Side-chain swaps in a minibinder designed against CarD

The target is the bacterial RNA polymerase-binding transcription factor CarD.

Target sequence: MFKNFRVGDMTVYPTQGVAEVLGIESREVAGNQTTFYMLRLIDSDRRIMIPLNKALSVGLRQVISEDEVQAVMGLLKTKPAKLTRQNWNRRYRGYLDKLKTGSLYDVAEVLRDLYLLRYEKPLSFGEKRLLDTARELLTTEISVATSADMKGIQDEIDDIFPPPEYELQAAAKNAEEDSTPSKKS

Starting binder sequence: QEDEYDIEVKLEVDDNGNFVARLTINKNGRRWEFEVILEWDMSEEEIEELARDFLEEFMREMERQ

Folding the sequences together gives this model.
Amino acid sequence: MFKNFRVGDMTVYPTQGVAEVLGIESREVAGNQTTFYMLRLIDSDRRIMIPLNKALSVGLRQVISEDEVQAVMGLLKTKPAKLTRQNWNRRYRGYLDKLKTGSLYDVAEVLRDLYLLRYEKPLSFGEKRLLDTARELLTTEISVATSADMKGIQDEIDDIFPPPEYELQAAAKNAEEDSTPSKKS
Amino acid sequence: QEDEYDIEVKLEVDDNGNFVARLTINKNGRRWEFEVILEWDMSEEEIEELARDFLEEFMREMERQ
């Protein structure tokens, strides 16, 4: 047991986000007492019960500090010397593996890399889902860590990664088409 | 006599290799989800007993609201 949580603590469950410890309760399983963390994800009514002896292996951890938030946001602004040159299946697996580590630094790397890939070409459906997942994980934890509004954090991220030109051109085209048929003389 | 609940239980292995019981309770358009991390050596009877215990506790909590 590397780290013990108390009732009322916020903890991070990898890939699923920030949860509140509602209780610490024992049950008898196969003649043995097993103690569980009773968690509730803060953005839903989902509850997760985790044996204390499995907390480390599932990757439960504390919410990052405000100093760590600054480091994570700084990581988003770094540009790697190269994006991965691996094929899609290996790249996708690598992103999933990073999300599973539960490290917000790894989540930020996935988010940054997917945002940067977006400038080369439109993201695939799978890449969009990974980007959305990474974005949600990052913004939710930073919001809890800093007691800041999620929209403000999302705006900061959007400022780091402005939309690529093809998205701006598509938006301009959609606006032109919408205005052309209804009010043209 | 009792409130009608639609309860679904699934056993699965998640992406991290954890053995998991997922319970979904639906009642009157409200949905609750529970996830219980299990031990690999638990029998189906042990899993059912544990899931029932957590479910019963939750149902008692709901009745006190």
């Amino acid at each position: 047991m590397f780290k013990n949580f108390r009732v009322g603590d916020m903890t991070v469950y990898p890939t699923q986000g920030v949860a509140e410890v509602l209780g610490i309760e024992s049950r008898e399983v196969a003649g043995n007492q097993t103690t569980f963390y009773m968690l509730r994800l803060i953005d839903s009514d989902r509850r997760i019960m985790i044996p204390l002896n499995k907390a480390l292996s599932v990757g439960l951890r504390q919410v990052i500090s405000e100093d760590e938030v600054q480091a994570v946001m700084g990581l988003l602004k770094t540009k790697p010397a190269k994006l991965t040159r691996q094929n899609w299946n290996r790249r996708y697996r690598g992103y999933l593996d990073k999300l599973k580590t539960g490290s917000l630094y790894d989540v930020a790397e996935v988010l940054r890399d997917l945002y940067l890939l977006r400038y080369e070409k439109p993201l695939s459906f799978g890449e969009k889902r990974l980007l959305d997942t990474a974005r949600e994980l990052l913004t939710t934890e930073i919001s809890v860590a800093t007691s800041a509004d999620m929209k403000g954090i999302q705006d900061e991220i959007d400022d780091i990664f402005p939309p690529p030109e093809y998205e701006l051109q598509a938006a301009a085209k959609n606006a032109e088409e919408d205005s052309t048929p209804s009010k043209k003389s | 006599q009792e409130d009608e609940y639609d309860i679904e239980v699934k056993l699965e292995v998640d992406d991290n290799g954890n053995f998991v019981a997922r319970l979904t309770i639906n009642k009157n358009g409200r949905r609750w989800e529970f996830e219980v991390i299990l031990e690999w050596d638990m029998s189906e009877e042990e899993i059912e007993e544990l899931a029932r215990d957590f479910l019963e506790e939750f149902m008692r909590e709901m009745e006190r609201q």

Every structure and every change in binding described here is a computed prediction, not a measurement.

The first round makes the swap E35R, which is predicted to be strongly destabilizing for binding. Binder E35 lies in the third strand, whose backbone pairs with target R47 and M49. Its side chain hydrogen-bonds to target Y13, rests on I48 and forms a salt bridge with R46. The variant has no reliable bound structure, plausibly because a long, positive arginine is repelled by target R46.

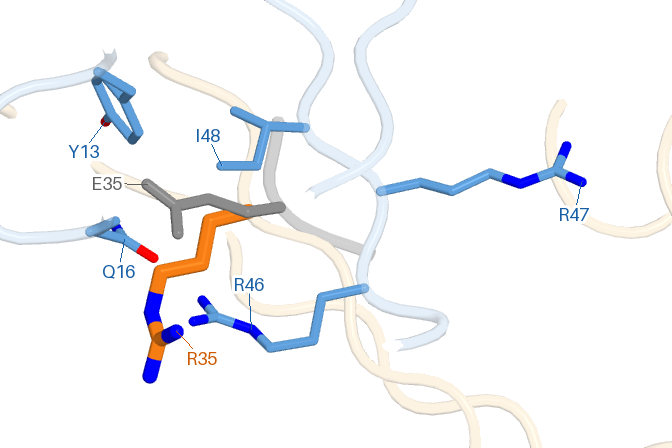
E35R overlaid on the earlier pose near target Y13, R46 and I48, with the old side chain gray, the new one orange and target residues blue. Only one of the repeated predictions is pictured each time, with dashes for its possible hydrogen bonds; the text counts only contacts that most of the models share.

With I37M and F58M in round two, predicted binding comes out much weaker than for the starting design. Binder I37, on the same strand, bonds to the backbone of target M49 and lies against I50, P51 and K54, while F58, in the binder's first helix, leans on target R47. The model cannot place this variant with confidence. Flexible methionines may fit less snugly, though either swap could be responsible.

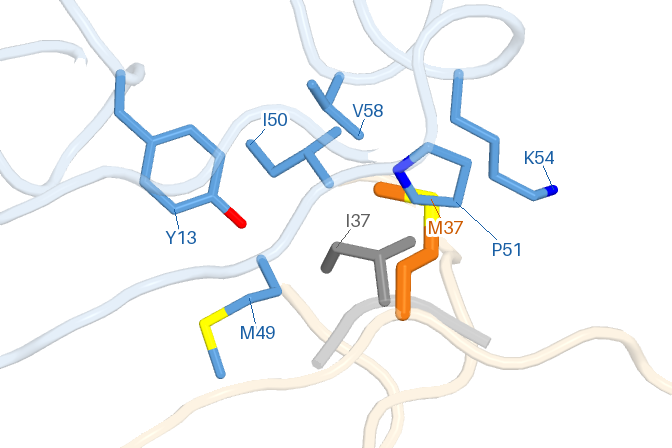
I37M overlaid on the earlier pose near target I50, P51 and K54.

Round three combines R30Q and E39R, and modelled binding moves sharply downward. Binder R30, in the third strand, only grazes target D45, whereas the loop residue E39 hydrogen-bonds to target N53 and pairs with K54. No dependable complex emerges. A positive charge facing that lysine is a likely cause, but it is not tested alone.

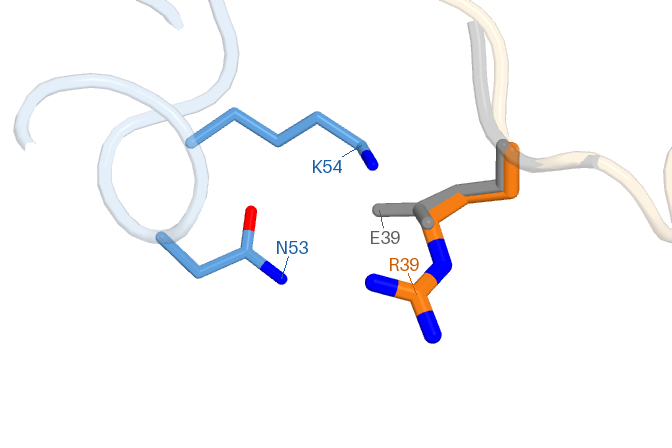
E39R overlaid on the earlier pose beside target N53 and K54.

Round four, L38Q with F54M, is predicted to destabilize binding severely. The binder's loop residue L38 scarcely reaches target K54, but its helical F54 covers a patch made of target R27, F36, M38 and M49. The variant's placement is uncertain, and the loss of a broad aromatic ring from this largely nonpolar surface may be why.

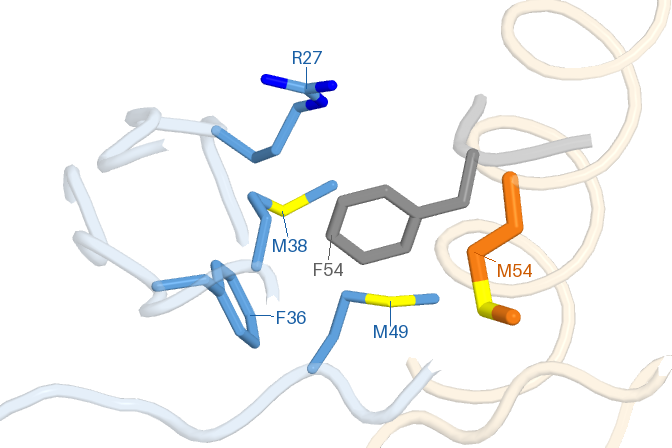
F54M overlaid on the earlier pose near target R27, F36, M38 and M49.

With V36I in round five, computed binding comes out stronger, and the variant becomes the best design so far. Both valine and isoleucine at this position in the binder's third strand rest on target M49, and binder E33 now gains a backbone hydrogen bond to target D45. Isoleucine keeps the branched shape that suits a strand, and its extra carbon may fill the space better.

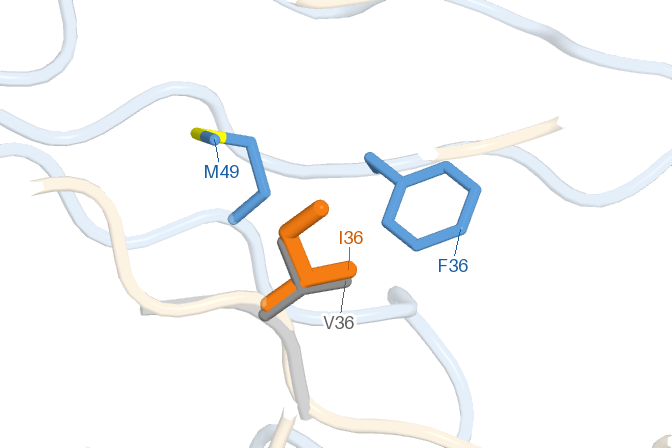
V36I beside target F36 and M49.

After I36T and F58W in round six, predicted binding falls far below that of the best design so far. The binder trades its nonpolar contact on target M49 for a smaller, polar threonine and enlarges the ring that meets target R47. Either could disturb the fit, and no convincing bound arrangement is found.

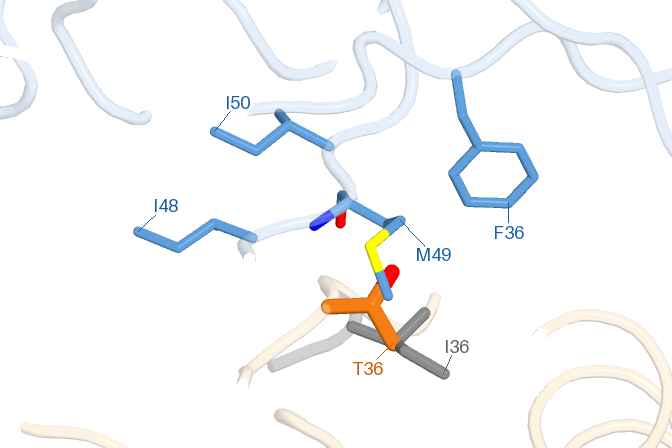
I36T overlaid on the earlier pose near target F36 and M49.

Round seven pairs I37F with F54L, a change predicted to be highly destabilizing. Phenylalanine may crowd the site by target I50, P51 and K54, while leucine may cover too little of the patch around target F36 and M49. The model settles on no clear complex that could distinguish these explanations.

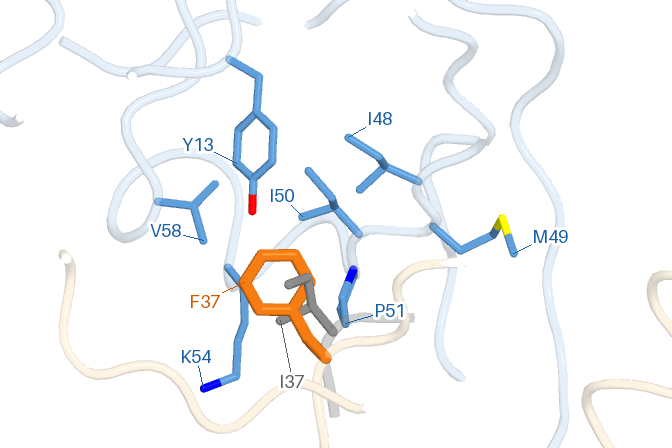
I37F overlaid on the earlier pose near target I50, P51 and K54.

With E57K in round eight, modelled binding comes out weaker. In the binder's first helix, E57 sits close to the like-charged target E25 but forms a salt bridge with target R27. Lysine lies against E25 and pairs with it instead, and the backbone bond from binder E33 to target D45 disappears. Relieving one repulsion apparently does not repay these losses, perhaps because it brings a positive charge near R27.

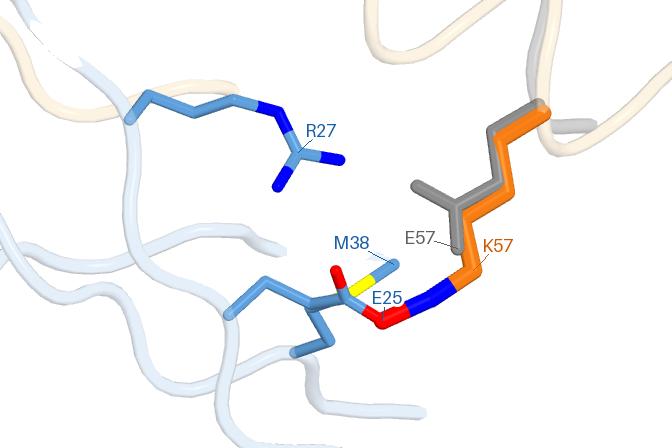
E57K near target E25, R27 and M38.

Round nine introduces N16D and F54W, and computed binding moves steeply downward. The binder's loop residue N16 makes only glancing contact with target K100, so the extensive packing of binder F54 seems the more likely casualty. Tryptophan may be too large for that patch, though the variant yields no trustworthy structure to check.

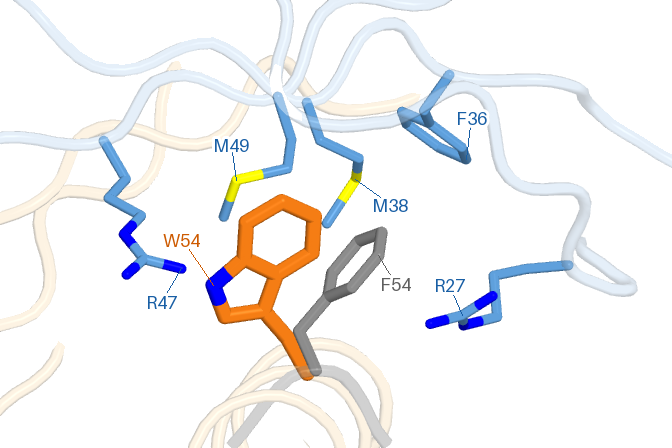
F54W overlaid on the earlier pose near target R27, F36, M38 and M49.

The swaps I37N and E61D in round ten are predicted to undermine binding badly. Asparagine puts a polar group against target I50 and P51, and aspartate shortens the binder's helical side chain that forms a salt bridge with target R47. Both are plausible liabilities, and the binder's position is left unresolved.

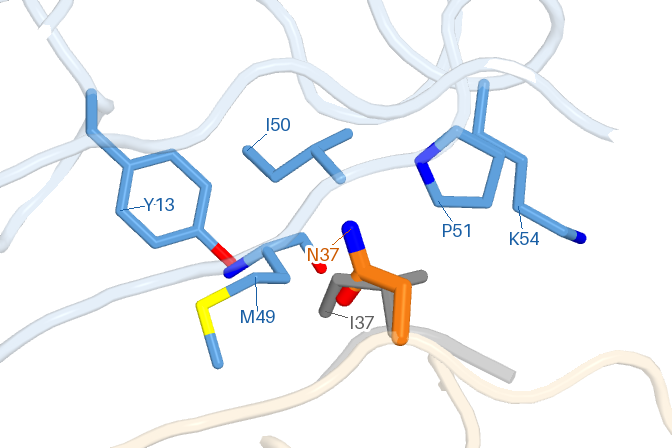
I37N overlaid on the earlier pose near target I50, P51 and K54.

With F19L in round eleven, predicted binding comes out about equal to that of the best design so far. Neither residue at this position in the binder's second strand makes lasting contact with the target, which fits the neutral result. The swap is not kept.

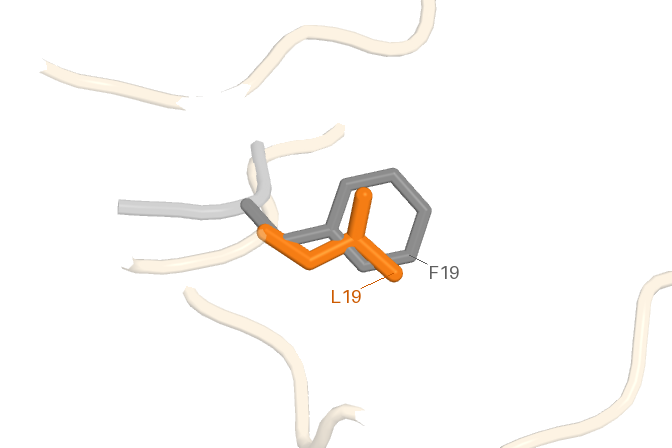
F19L, with no target residue close enough to be drawn.

After E39V and D53W in round twelve, modelled binding moves downward. Binder V39 touches target P51 but gives up the polar bonds to N53 and K54. In the binder's helix, W53 spreads over target E25, S26 and R27 but lacks the aspartate's salt bridge to R27. Binder W40 newly meets target V29, while binder W32 and E33 lose their hold on target D45 and binder E46 leaves target A30. The added packing does not seem to make up for these losses.

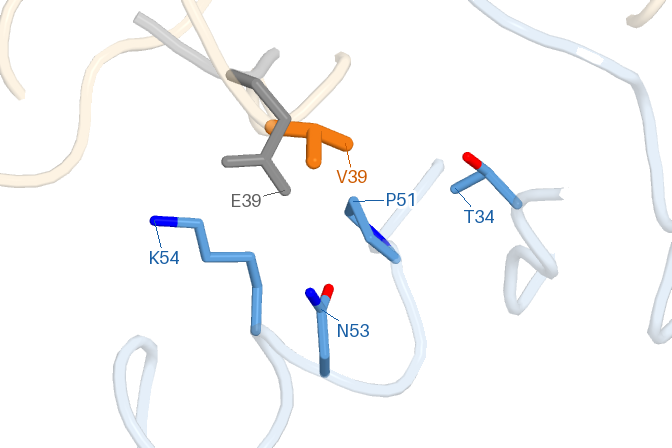
E39V near target P51, N53 and K54.

Round thirteen, L50K with F58K, is predicted to be deeply destabilizing. In the binder's first helix, L50 lies on target R27, V29 and F36, and F58 on target R47. Each swap replaces a nonpolar side chain with a positive charge beside a target arginine, which may explain why no credible complex forms in the model.

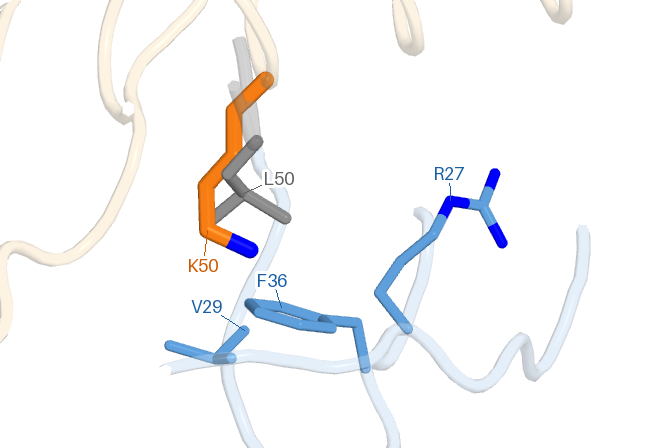
L50K overlaid on the earlier pose near target R27, V29 and F36.

With E35M and I37V in round fourteen, computed binding comes out much stronger, giving a new best design so far. Binder E35 by now lacks its salt bridge to target R46. Methionine replaces the hydrogen bond to target Y13 with nonpolar packing, and keeps the I48 contact and the backbone pairing. Binder V37 retains the contacts of isoleucine. Binder D15 also gains a backbone hydrogen bond to target K100, and binder E39 settles against target K54. An uncharged side chain at 35 and a compact one at 37 may seat the strand better, but their contributions cannot be separated.

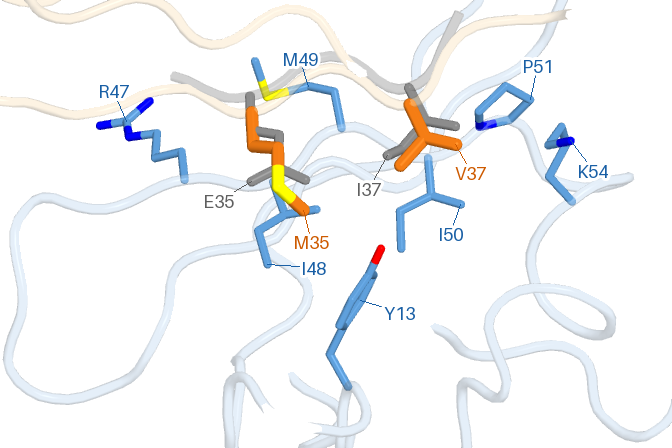
E35M and I37V near target Y13, I48, M49, I50, P51 and K54.

Round fifteen makes E46D and F54M, and predicted binding drops a long way. The binder's helical E46, which touches target A30, is shortened, and the ring over target F36 and M49 is again removed. The variant cannot be docked with any certainty. F54M has now fared poorly with different partners, which casts suspicion on it without isolating it.

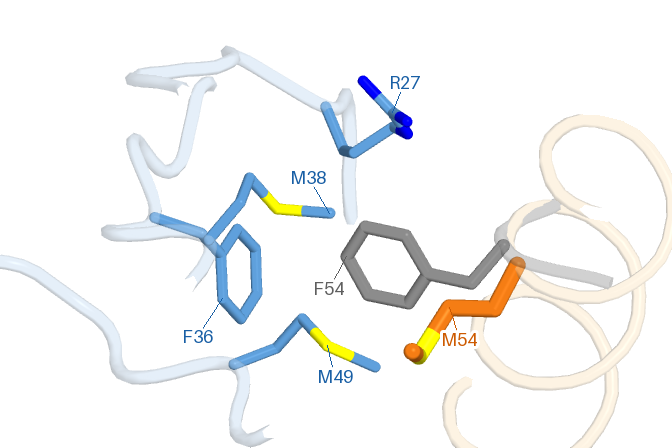
F54M overlaid on the earlier pose near target R27, F36, M38 and M49.

Round sixteen, R30Q with E46K, is predicted to be strongly destabilizing. Binder R30 at this stage forms a salt bridge with target D45, whereas glutamine makes no persistent contact, and binder W32 and E33 also release D45. Binder K46 keeps the contact with target A30 and adds V29. The loosening around D45 is therefore the likelier explanation.

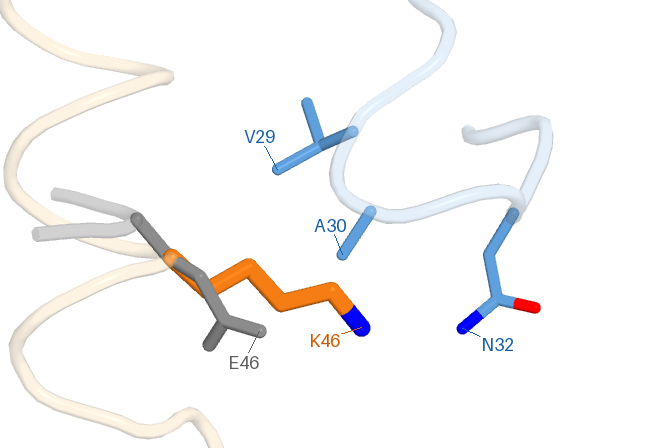
E46K near target V29, A30 and N32.

With N16R and D53S in round seventeen, modelled binding comes out stronger, and both swaps are kept. Binder N16 rests on target K100, while the longer arginine lies on target P14 and hydrogen-bonds to the backbone of V58 and K100. Binder S53 holds target R27 with a hydrogen bond in place of a salt bridge. Binder D15 now packs against target K100, and binder F58 regains target R47. The arginine's reach is an attractive explanation, although serine may also contribute.

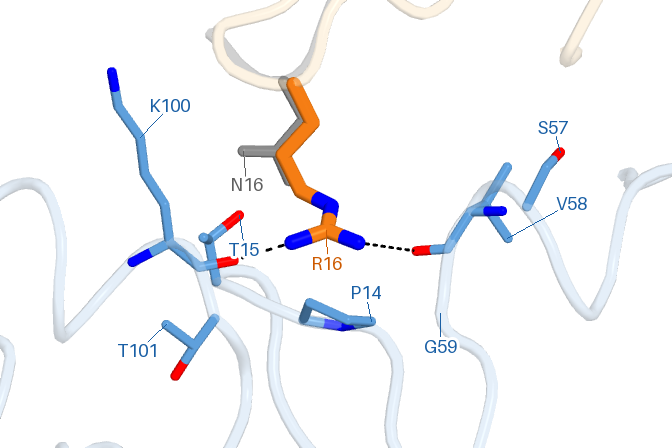
N16R near target P14, V58 and K100.

This variant is the best design overall. It carries N16R, E35M, V36I, I37V and D53S, its interface is modelled with confidence, and it is predicted to bind far better than the starting design.

Final binder sequence: QEDEYDIEVKLEVDDRGNFVARLTINKNGRRWEFMIVLEWDMSEEEIEELARSFLEEFMREMERQ

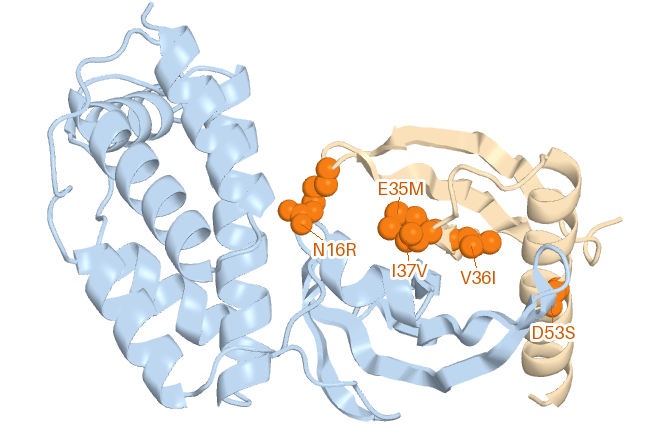
The final complex, with the target pale blue, the binder pale orange and side chains that differ from the start as orange spheres.

The predictions favor a binder whose third strand pairs with the target backbone from D45 to M49 and presents nonpolar side chains: methionine at 35 for target Y13 and I48, isoleucine at 36 for M49, and a compact, branched valine at 37 for I50 and P51. In the binder's helix they favor keeping L50 and F54 on the patch around target F36, and F58 on target R47. Around this core, the preferred binder has R30 facing target D45, E39 facing target K54, E61 facing target R47, a small polar residue at 53 for target R27, and R16 reaching the target backbone at V58 and K100.

The predictions disfavor arginine at binder position 35 and lysine at 57. With less certainty, because these swaps come only in pairs, they also argue against polar residues at 36 or 37, longer or bulkier ones at 37, lysine at 50, and replacing R30, E39, F54 or F58.